Interviewer: The target is a bacterial PTS EIIA type-2 domain-containing protein, with this sequence: MTRISDYIKLAFIKTDSQSKSKKKIIEEMVKMLEDAKEVSKKKSLEVYKALLRRESMGSTGIGQGVALPHVKISIIKKTRLLFANSASGIEFNSLDGEPVNIVFLLVGPDTSGAEYIKILSTLAQNLNDPYFRRSLAAARKKKEVLDVIRKKEKS

The starting nanobody, numbered sequentially along its chain, is: EVQLLESGGGEVQPGGSLRLSCAASGFTLGDYEISWYRQAPGKQREWVSVIYFGVLISYAESVKGRFTISRDNAKNTLYLQMSSLRAEDTAVYYCTSIVEDPRDPSREKLYWGQGTLVTVKP

In silico complex, binder last:
Amino acid sequence: MTRISDYIKLAFIKTDSQSKSKKKIIEEMVKMLEDAKEVSKKKSLEVYKALLRRESMGSTGIGQGVALPHVKISIIKKTRLLFANSASGIEFNSLDGEPVNIVFLLVGPDTSGAEYIKILSTLAQNLNDPYFRRSLAAARKKKEVLDVIRKKEKS
Amino acid sequence: EVQLLESGGGEVQPGGSLRLSCAASGFTLGDYEISWYRQAPGKQREWVSVIYFGVLISYAESVKGRFTISRDNAKNTLYLQMSSLRAEDTAVYYCTSIVEDPRDPSREKLYWGQGTLVTVKP
Repeated sequence: MTRISDYIKLAFIKTDSQSKSKKKIIEEMVKMLEDAKEVSKKKSLEVYKALLRRESMGSTGIGQGVALPHVKISIIKKTRLLFANSASGIEFNSLDGEPVNIVFLLVGPDTSGAEYIKILSTLAQNLNDPYFRRSLAAARKKKEVLDVIRKKEKS
Repeated sequence: EVQLLESGGGEVQPGGSLRLSCAASGFTLGDYEISWYRQAPGKQREWVSVIYFGVLISYAESVKGRFTISRDNAKNTLYLQMSSLRAEDTAVYYCTSIVEDPRDPSREKLYWGQGTLVTVKP
């Protein structure tokens, strides 16, 4: 059984981000990986560029205030899930033309195949619940974000 | 070989209904995002709907309440049920997906079907 909470920890959570654009929020979240020592400073630019290249193929701002940027890249050693929210909203070039309030960013090694897909599909299933989306958007503390995720996994 | 093949287009009167199909091969449909786009004559391509990893669904404002995206995993097929059709819905409809390149799983590639024409008579 795939649990989202196994892939995210407090260092991977940002509440009340002030980033206003797709480039800024992705840059901020890659910096969180770098600060957590998941990627070196030298290689963090490559991770950032890979995420933007994926976004250029089709926005992961899929509507309802949610974006799911993701990439596989050999630089990343373990699959990691990051979260950020923004009360004021992020211009993410979403499919529905609306700002994004919730960003889950997934990075994994190029060998993570089925695990990577299962995390994305599990996350998408949970995000189909508007109460889950609203609870994540309203969270003000990092621990609160984890509690919302763990409560959803129990239901 | 990743392929997407649309069918089900045709002529219909205003207020009518059609169901489009998109048969996917070379990948498991429920494991990826799949979208419907449309392009009217002389217009830019326009997003219609997405089903993200088989479960998370979103619609363009212009089609909400009239169009329903769905899938049949056993047939590896995506559907777009269109109702209350209007003249402005006339377009070639495409399904698209971003799928891992089977030769290099660290890379993704955008795939398009050939399209199916929907004509709503004025």

Designer: All structures and binding effects here are computed rather than measured, so they may be mistaken.

Interviewer: What do the binder substitutions K109V and L110V do in CDR3?

Designer: Predicted binding stays about the same, so the start remains the parent sequence. Both original residues only graze target M57. V110 settles against it, while V109 has no lasting contact.

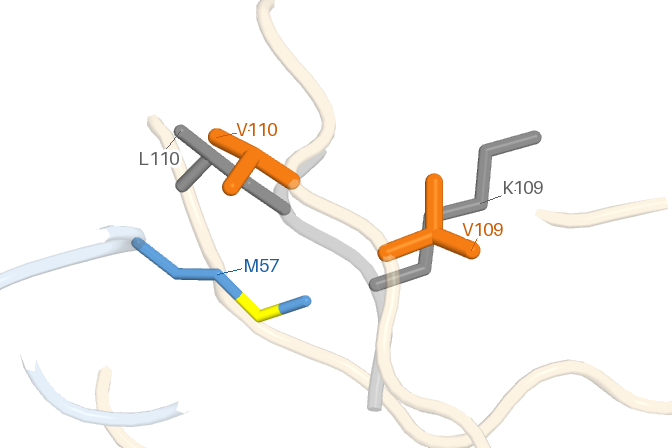
K109V and L110V near target M57, with old side chains gray, new ones orange and target residues blue. Here and below, any dashes link polar atoms that lie close in one sampled model; a bond that most other predictions lack is treated as absent in the text.

Interviewer: And P105D, in the same loop?

Designer: The calculation is indifferent, and proline stays. Its backbone hydrogen-bonds to target K72, whereas aspartate hardly reaches that lysine despite their opposite charges.

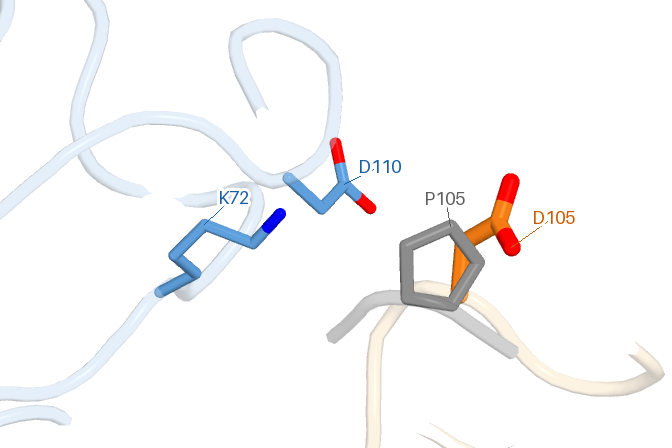
P105D beside target K72 and D110.

Interviewer: How about E33Q in CDR1 with V50L in CDR2?

Designer: The pair is predicted to bind better and enters the parent sequence. Glutamine gives up a salt bridge to target R54, but leucine reaches target I62 as well as L95, which valine already touches. The added hydrophobic contact may outweigh the lost charge pair, though neither substitution is tested alone.

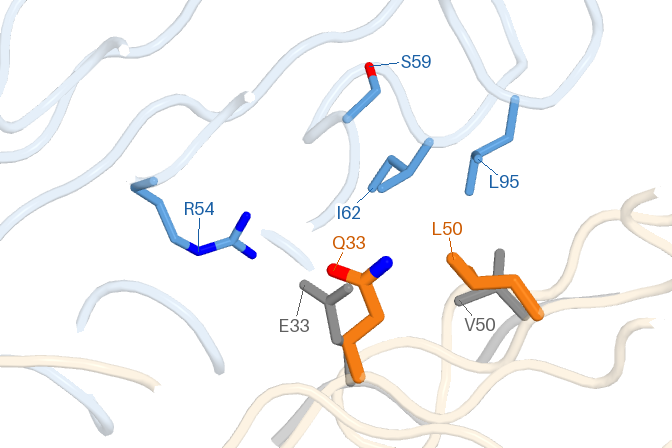
E33Q and V50L among target R54, S59, I62 and L95.

Interviewer: What happens with E108D and L110Y in CDR3?

Designer: They are expected to hurt and are dropped. The shorter aspartate loses the salt bridge to target R54, and binder E100 switches to R54 from target K72. Tyrosine, like leucine, only brushes target M57. The rearranged charge pairs may be the cost.

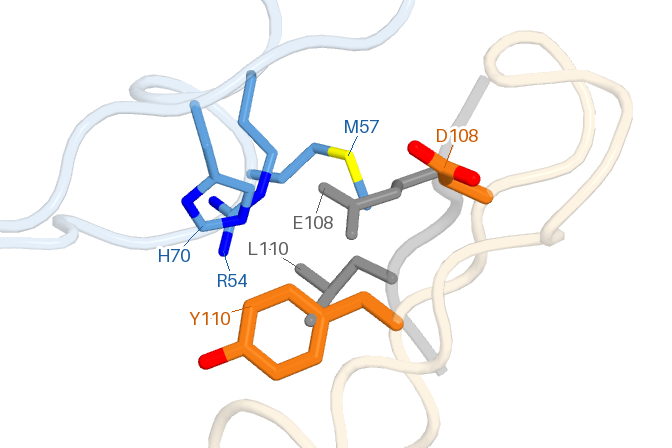
E108D and L110Y with target R54, M57 and H70.

Interviewer: What about L50I and Y52F in CDR2?

Designer: The calculation favors them, and both are carried forward. Isoleucine keeps contact with target L95. Phenylalanine lies against target I62 and L68 as tyrosine does, with H70 replacing A124 as a neighbor. A ring without a hydroxyl may suit this largely nonpolar patch, but the credit belongs to the pair.

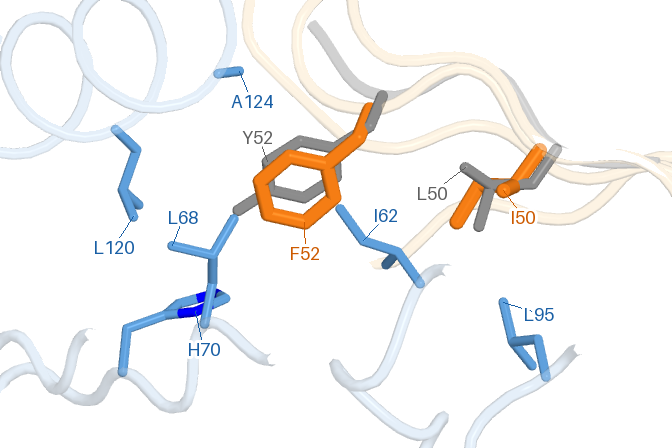
L50I and Y52F amid target I62, L68, H70 and L95.

Interviewer: How does F52H fare?

Designer: It is predicted to bind far worse, so F52 stays. Histidine retains target I62 but loses L68 and H70. Its smaller, more polar ring probably covers the patch poorly.

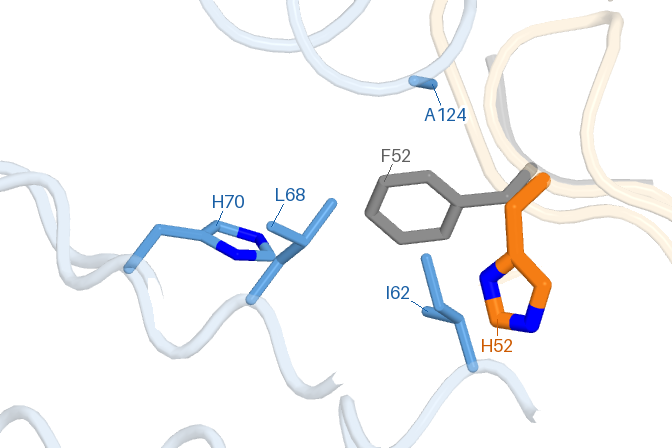
F52H facing target I62, L68, H70 and A124.

Interviewer: And D31A in CDR1 with L56I in CDR2?

Designer: This round is strongly disfavored, and neither is kept. Binder L56 spans target I62, A124, L127 and N128, while isoleucine, branching nearer the backbone, misses the last two. Alanine also loses most of aspartate's contact with target I117, so either substitution could be responsible.

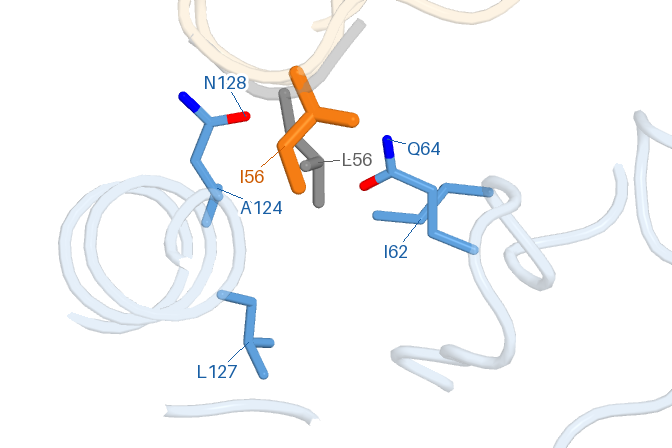
L56I near target I62, A124, L127 and N128.

Interviewer: What comes of F52T with L110R?

Designer: Predicted binding is much worse, leaving the parent sequence unchanged. Arginine gains a hydrogen bond to the backbone of target M57, but threonine loses target L68 and H70, keeping only I62. The resemblance to F52H suggests that lost ring packing matters.

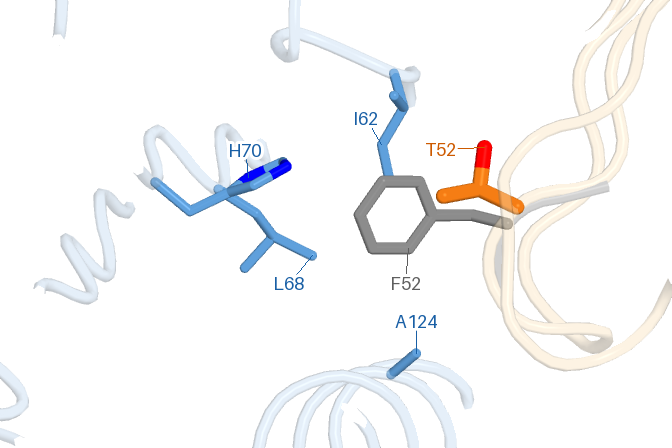
F52T with target I62, L68, H70 and A124.

Interviewer: What does F53W do, next door in CDR2?

Designer: It is expected to hurt badly and is discarded. Tryptophan keeps target L120 and S121 and trades I117 for H70, while binder F52 loses target L68 and H70. The larger ring seems to crowd its neighbor out.

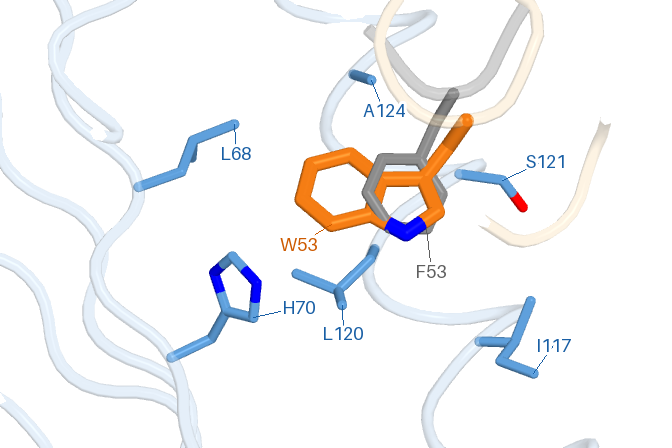
F53W among target L68, H70, I117, L120 and S121.

Interviewer: And L110H alone?

Designer: The calculation disfavors it, so leucine remains. Histidine hydrogen-bonds to the backbone of target M57, a residue leucine only skims. The contacts do not explain the decline.

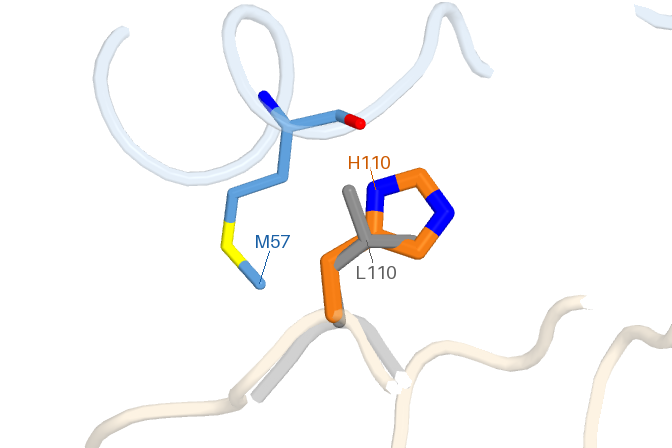
L110H beside target M57.

Interviewer: What about F53Q?

Designer: It is predicted to bind better and joins the parent sequence. Glutamine gives up target I117, keeps L120 and S121, reaches A124 and adds a hydrogen bond to S121. A slim side chain with a polar tip can plausibly lie along this helix and satisfy the serine without crowding binder F52.

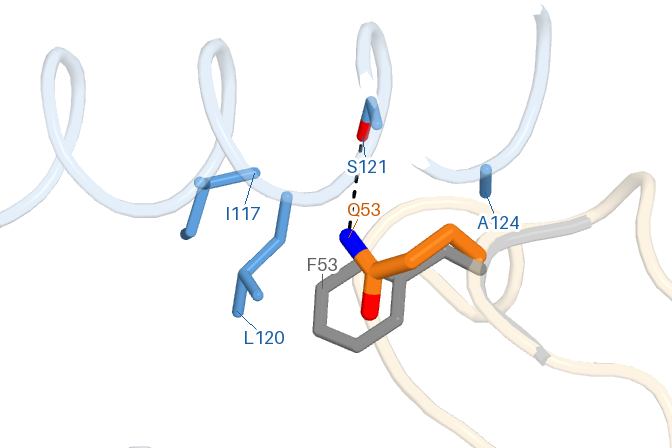
F53Q against target I117, L120, S121 and A124.

Interviewer: How do I50L and S58Q do together in CDR2?

Designer: They are expected to hurt and are left out. Either residue at binder position 50 touches target I62 and L95. Q58 replaces serine's hydrogen bond to the target I62 backbone with one to Q64, while binder Q53 and I57 lose their bonds to target S121 and Q64, respectively. The longer side chain may unsettle the loop.

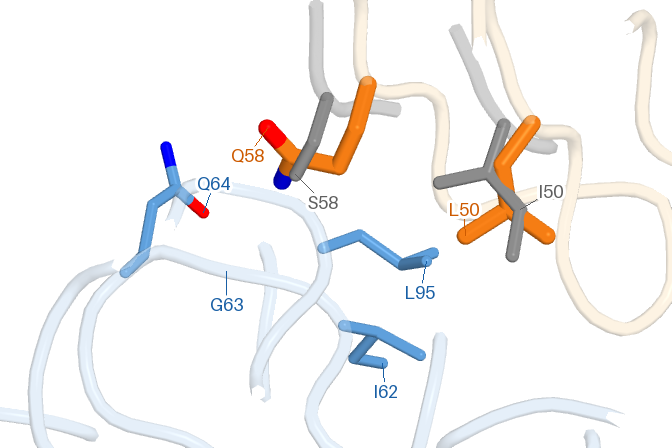
I50L and S58Q near target I62, G63, Q64 and L95.

Interviewer: And L56F with L110F?

Designer: Predicted binding is essentially unchanged, so both leucines stay. F56 keeps leucine's partners and adds target G63, Q64 and V66, while F110 still only grazes target M57. There appears to be room for a ring at 56, without evident benefit.

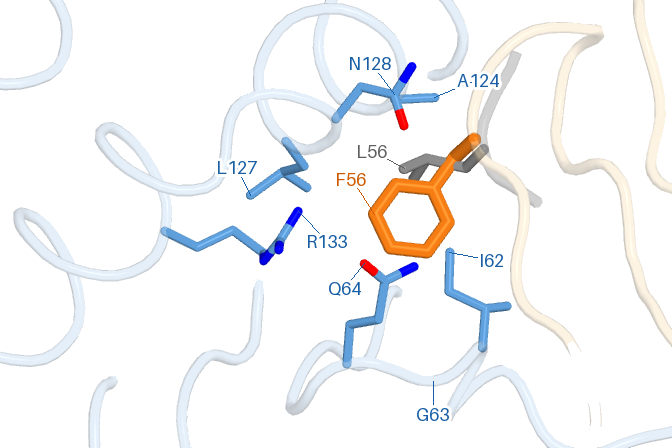
L56F among target I62, G63, Q64, A124, L127 and N128.

Interviewer: What does L110A do?

Designer: It is neither favored nor disfavored, and is not adopted. Alanine loses the glancing contact with target M57, which suggests that contact contributes little.

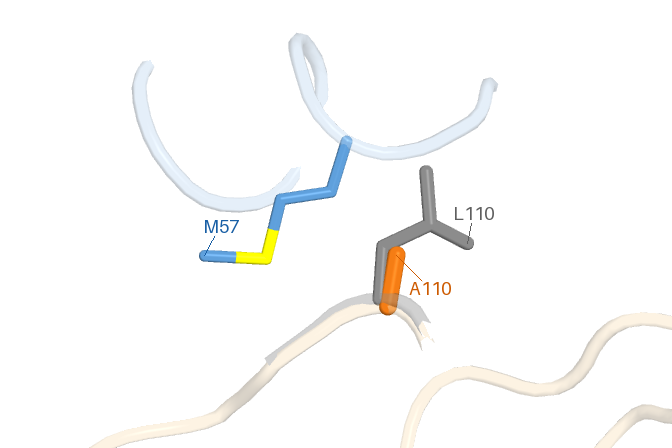
L110A near target M57.

Interviewer: And V99T, also in CDR3?

Designer: No real change in binding is expected, and the parent sequence stands. Neither valine nor the similarly shaped threonine makes lasting contact with the target.

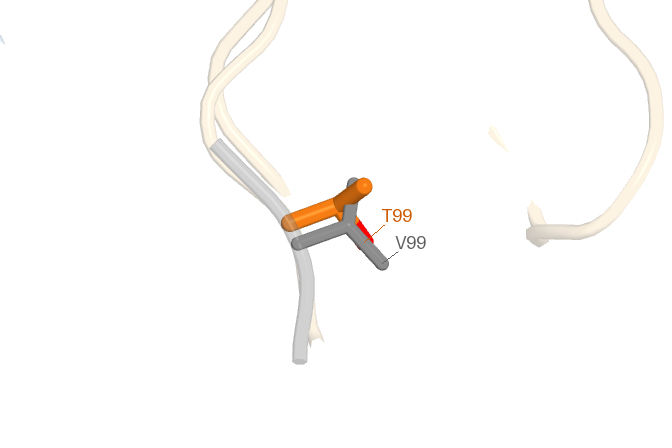
V99T, with no target residue close enough to draw.

Interviewer: How does V55Q in CDR2 fare with S58Q?

Designer: The calculation strongly disfavors the pair, and it is dropped. Valine rests on target A124 and Q125, whereas Q55 merely brushes N128. Q58 again lacks serine's bond to the target I62 backbone, and binder F52 loses target H70 and A124. Compact residues may let this loop sit closer.

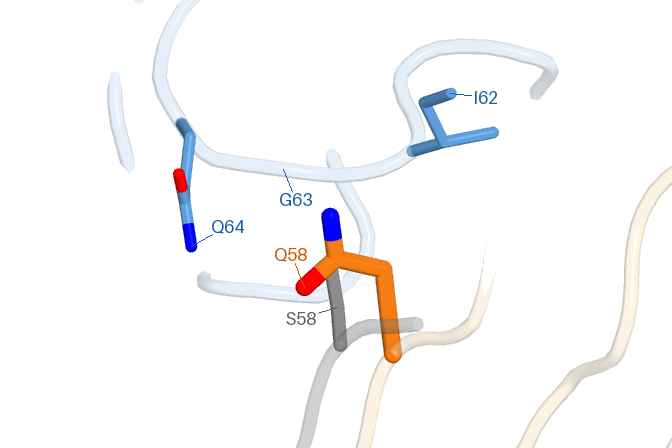
S58Q beside target I62, G63 and Q64.

Interviewer: What about D31I with L56V?

Designer: That variant is predicted to bind far worse and is set aside. Valine falls short of target L127 and N128, I31 scarcely meets target I117, and the hydrogen bonds to target S121 and Q64 disappear. Reach at binder position 56 again looks important, though again position 31 changes with it.

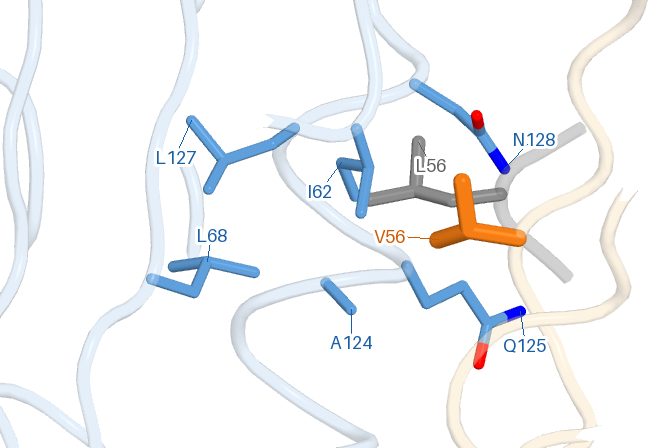
L56V with target I62, A124, L127 and N128.

Interviewer: And F52Y with Q53W?

Designer: They are expected to hurt greatly, so neither is kept. Tyrosine bonds to the backbone of target S59 and keeps I62, but yields L68, H70 and A124 to tryptophan, which lacks glutamine's bond to target S121. As in the F53W round, bulk at 53 seems to displace the neighboring ring.

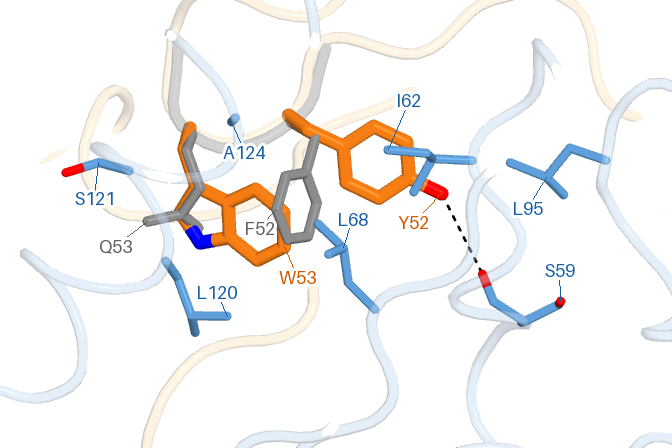
F52Y and Q53W among target S59, I62, L68, S121 and A124.

Interviewer: Which design comes out best overall?

Designer: The one carrying E33Q, V50I, Y52F and F53Q, which is predicted to bind far better than the start: EVQLLESGGGEVQPGGSLRLSCAASGFTLGDYQISWYRQAPGKQREWVSIIFQGVLISYAESVKGRFTISRDNAKNTLYLQMSSLRAEDTAVYYCTSIVEDPRDPSREKLYWGQGTLVTVKP

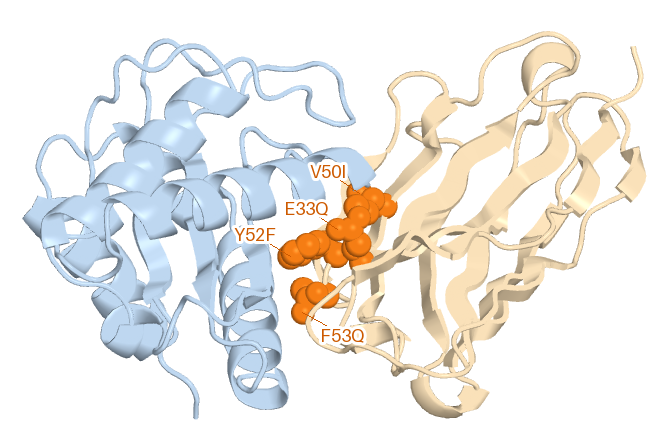
The final complex, with the target pale blue, the binder pale orange and side chains that differ from the start as orange spheres.

Interviewer: What does this target want from a binder?

Designer: The predictions favor a closely fitted, largely hydrophobic CDR2. Binder F52 covers target I62, L68, H70 and A124, while binder I50 and the framework's W47 meet target L95. Position 53 does best with glutamine, hydrogen-bonded to target S121. Paired substitutions suggest a compact nonpolar residue at 55, leucine or phenylalanine at 56 to reach target L127 and N128, and a small serine at 58 to bond with the target backbone.

Around that core, binder D31 rests on target I117, binder Q33 hydrogen-bonds to target R54, and binder E100 and E108 form salt bridges with target K72 and R54, respectively. Nothing tried at binder positions 99, 105, 109 or 110 is expected to help.

The calculation disfavors histidine at 52 or 110 and tryptophan at 53. With less certainty about the individual cause, it also argues against threonine at 52, glutamine at 55 or 58, isoleucine or valine at 56, replacing D31 with a nonpolar residue, and shortening E108.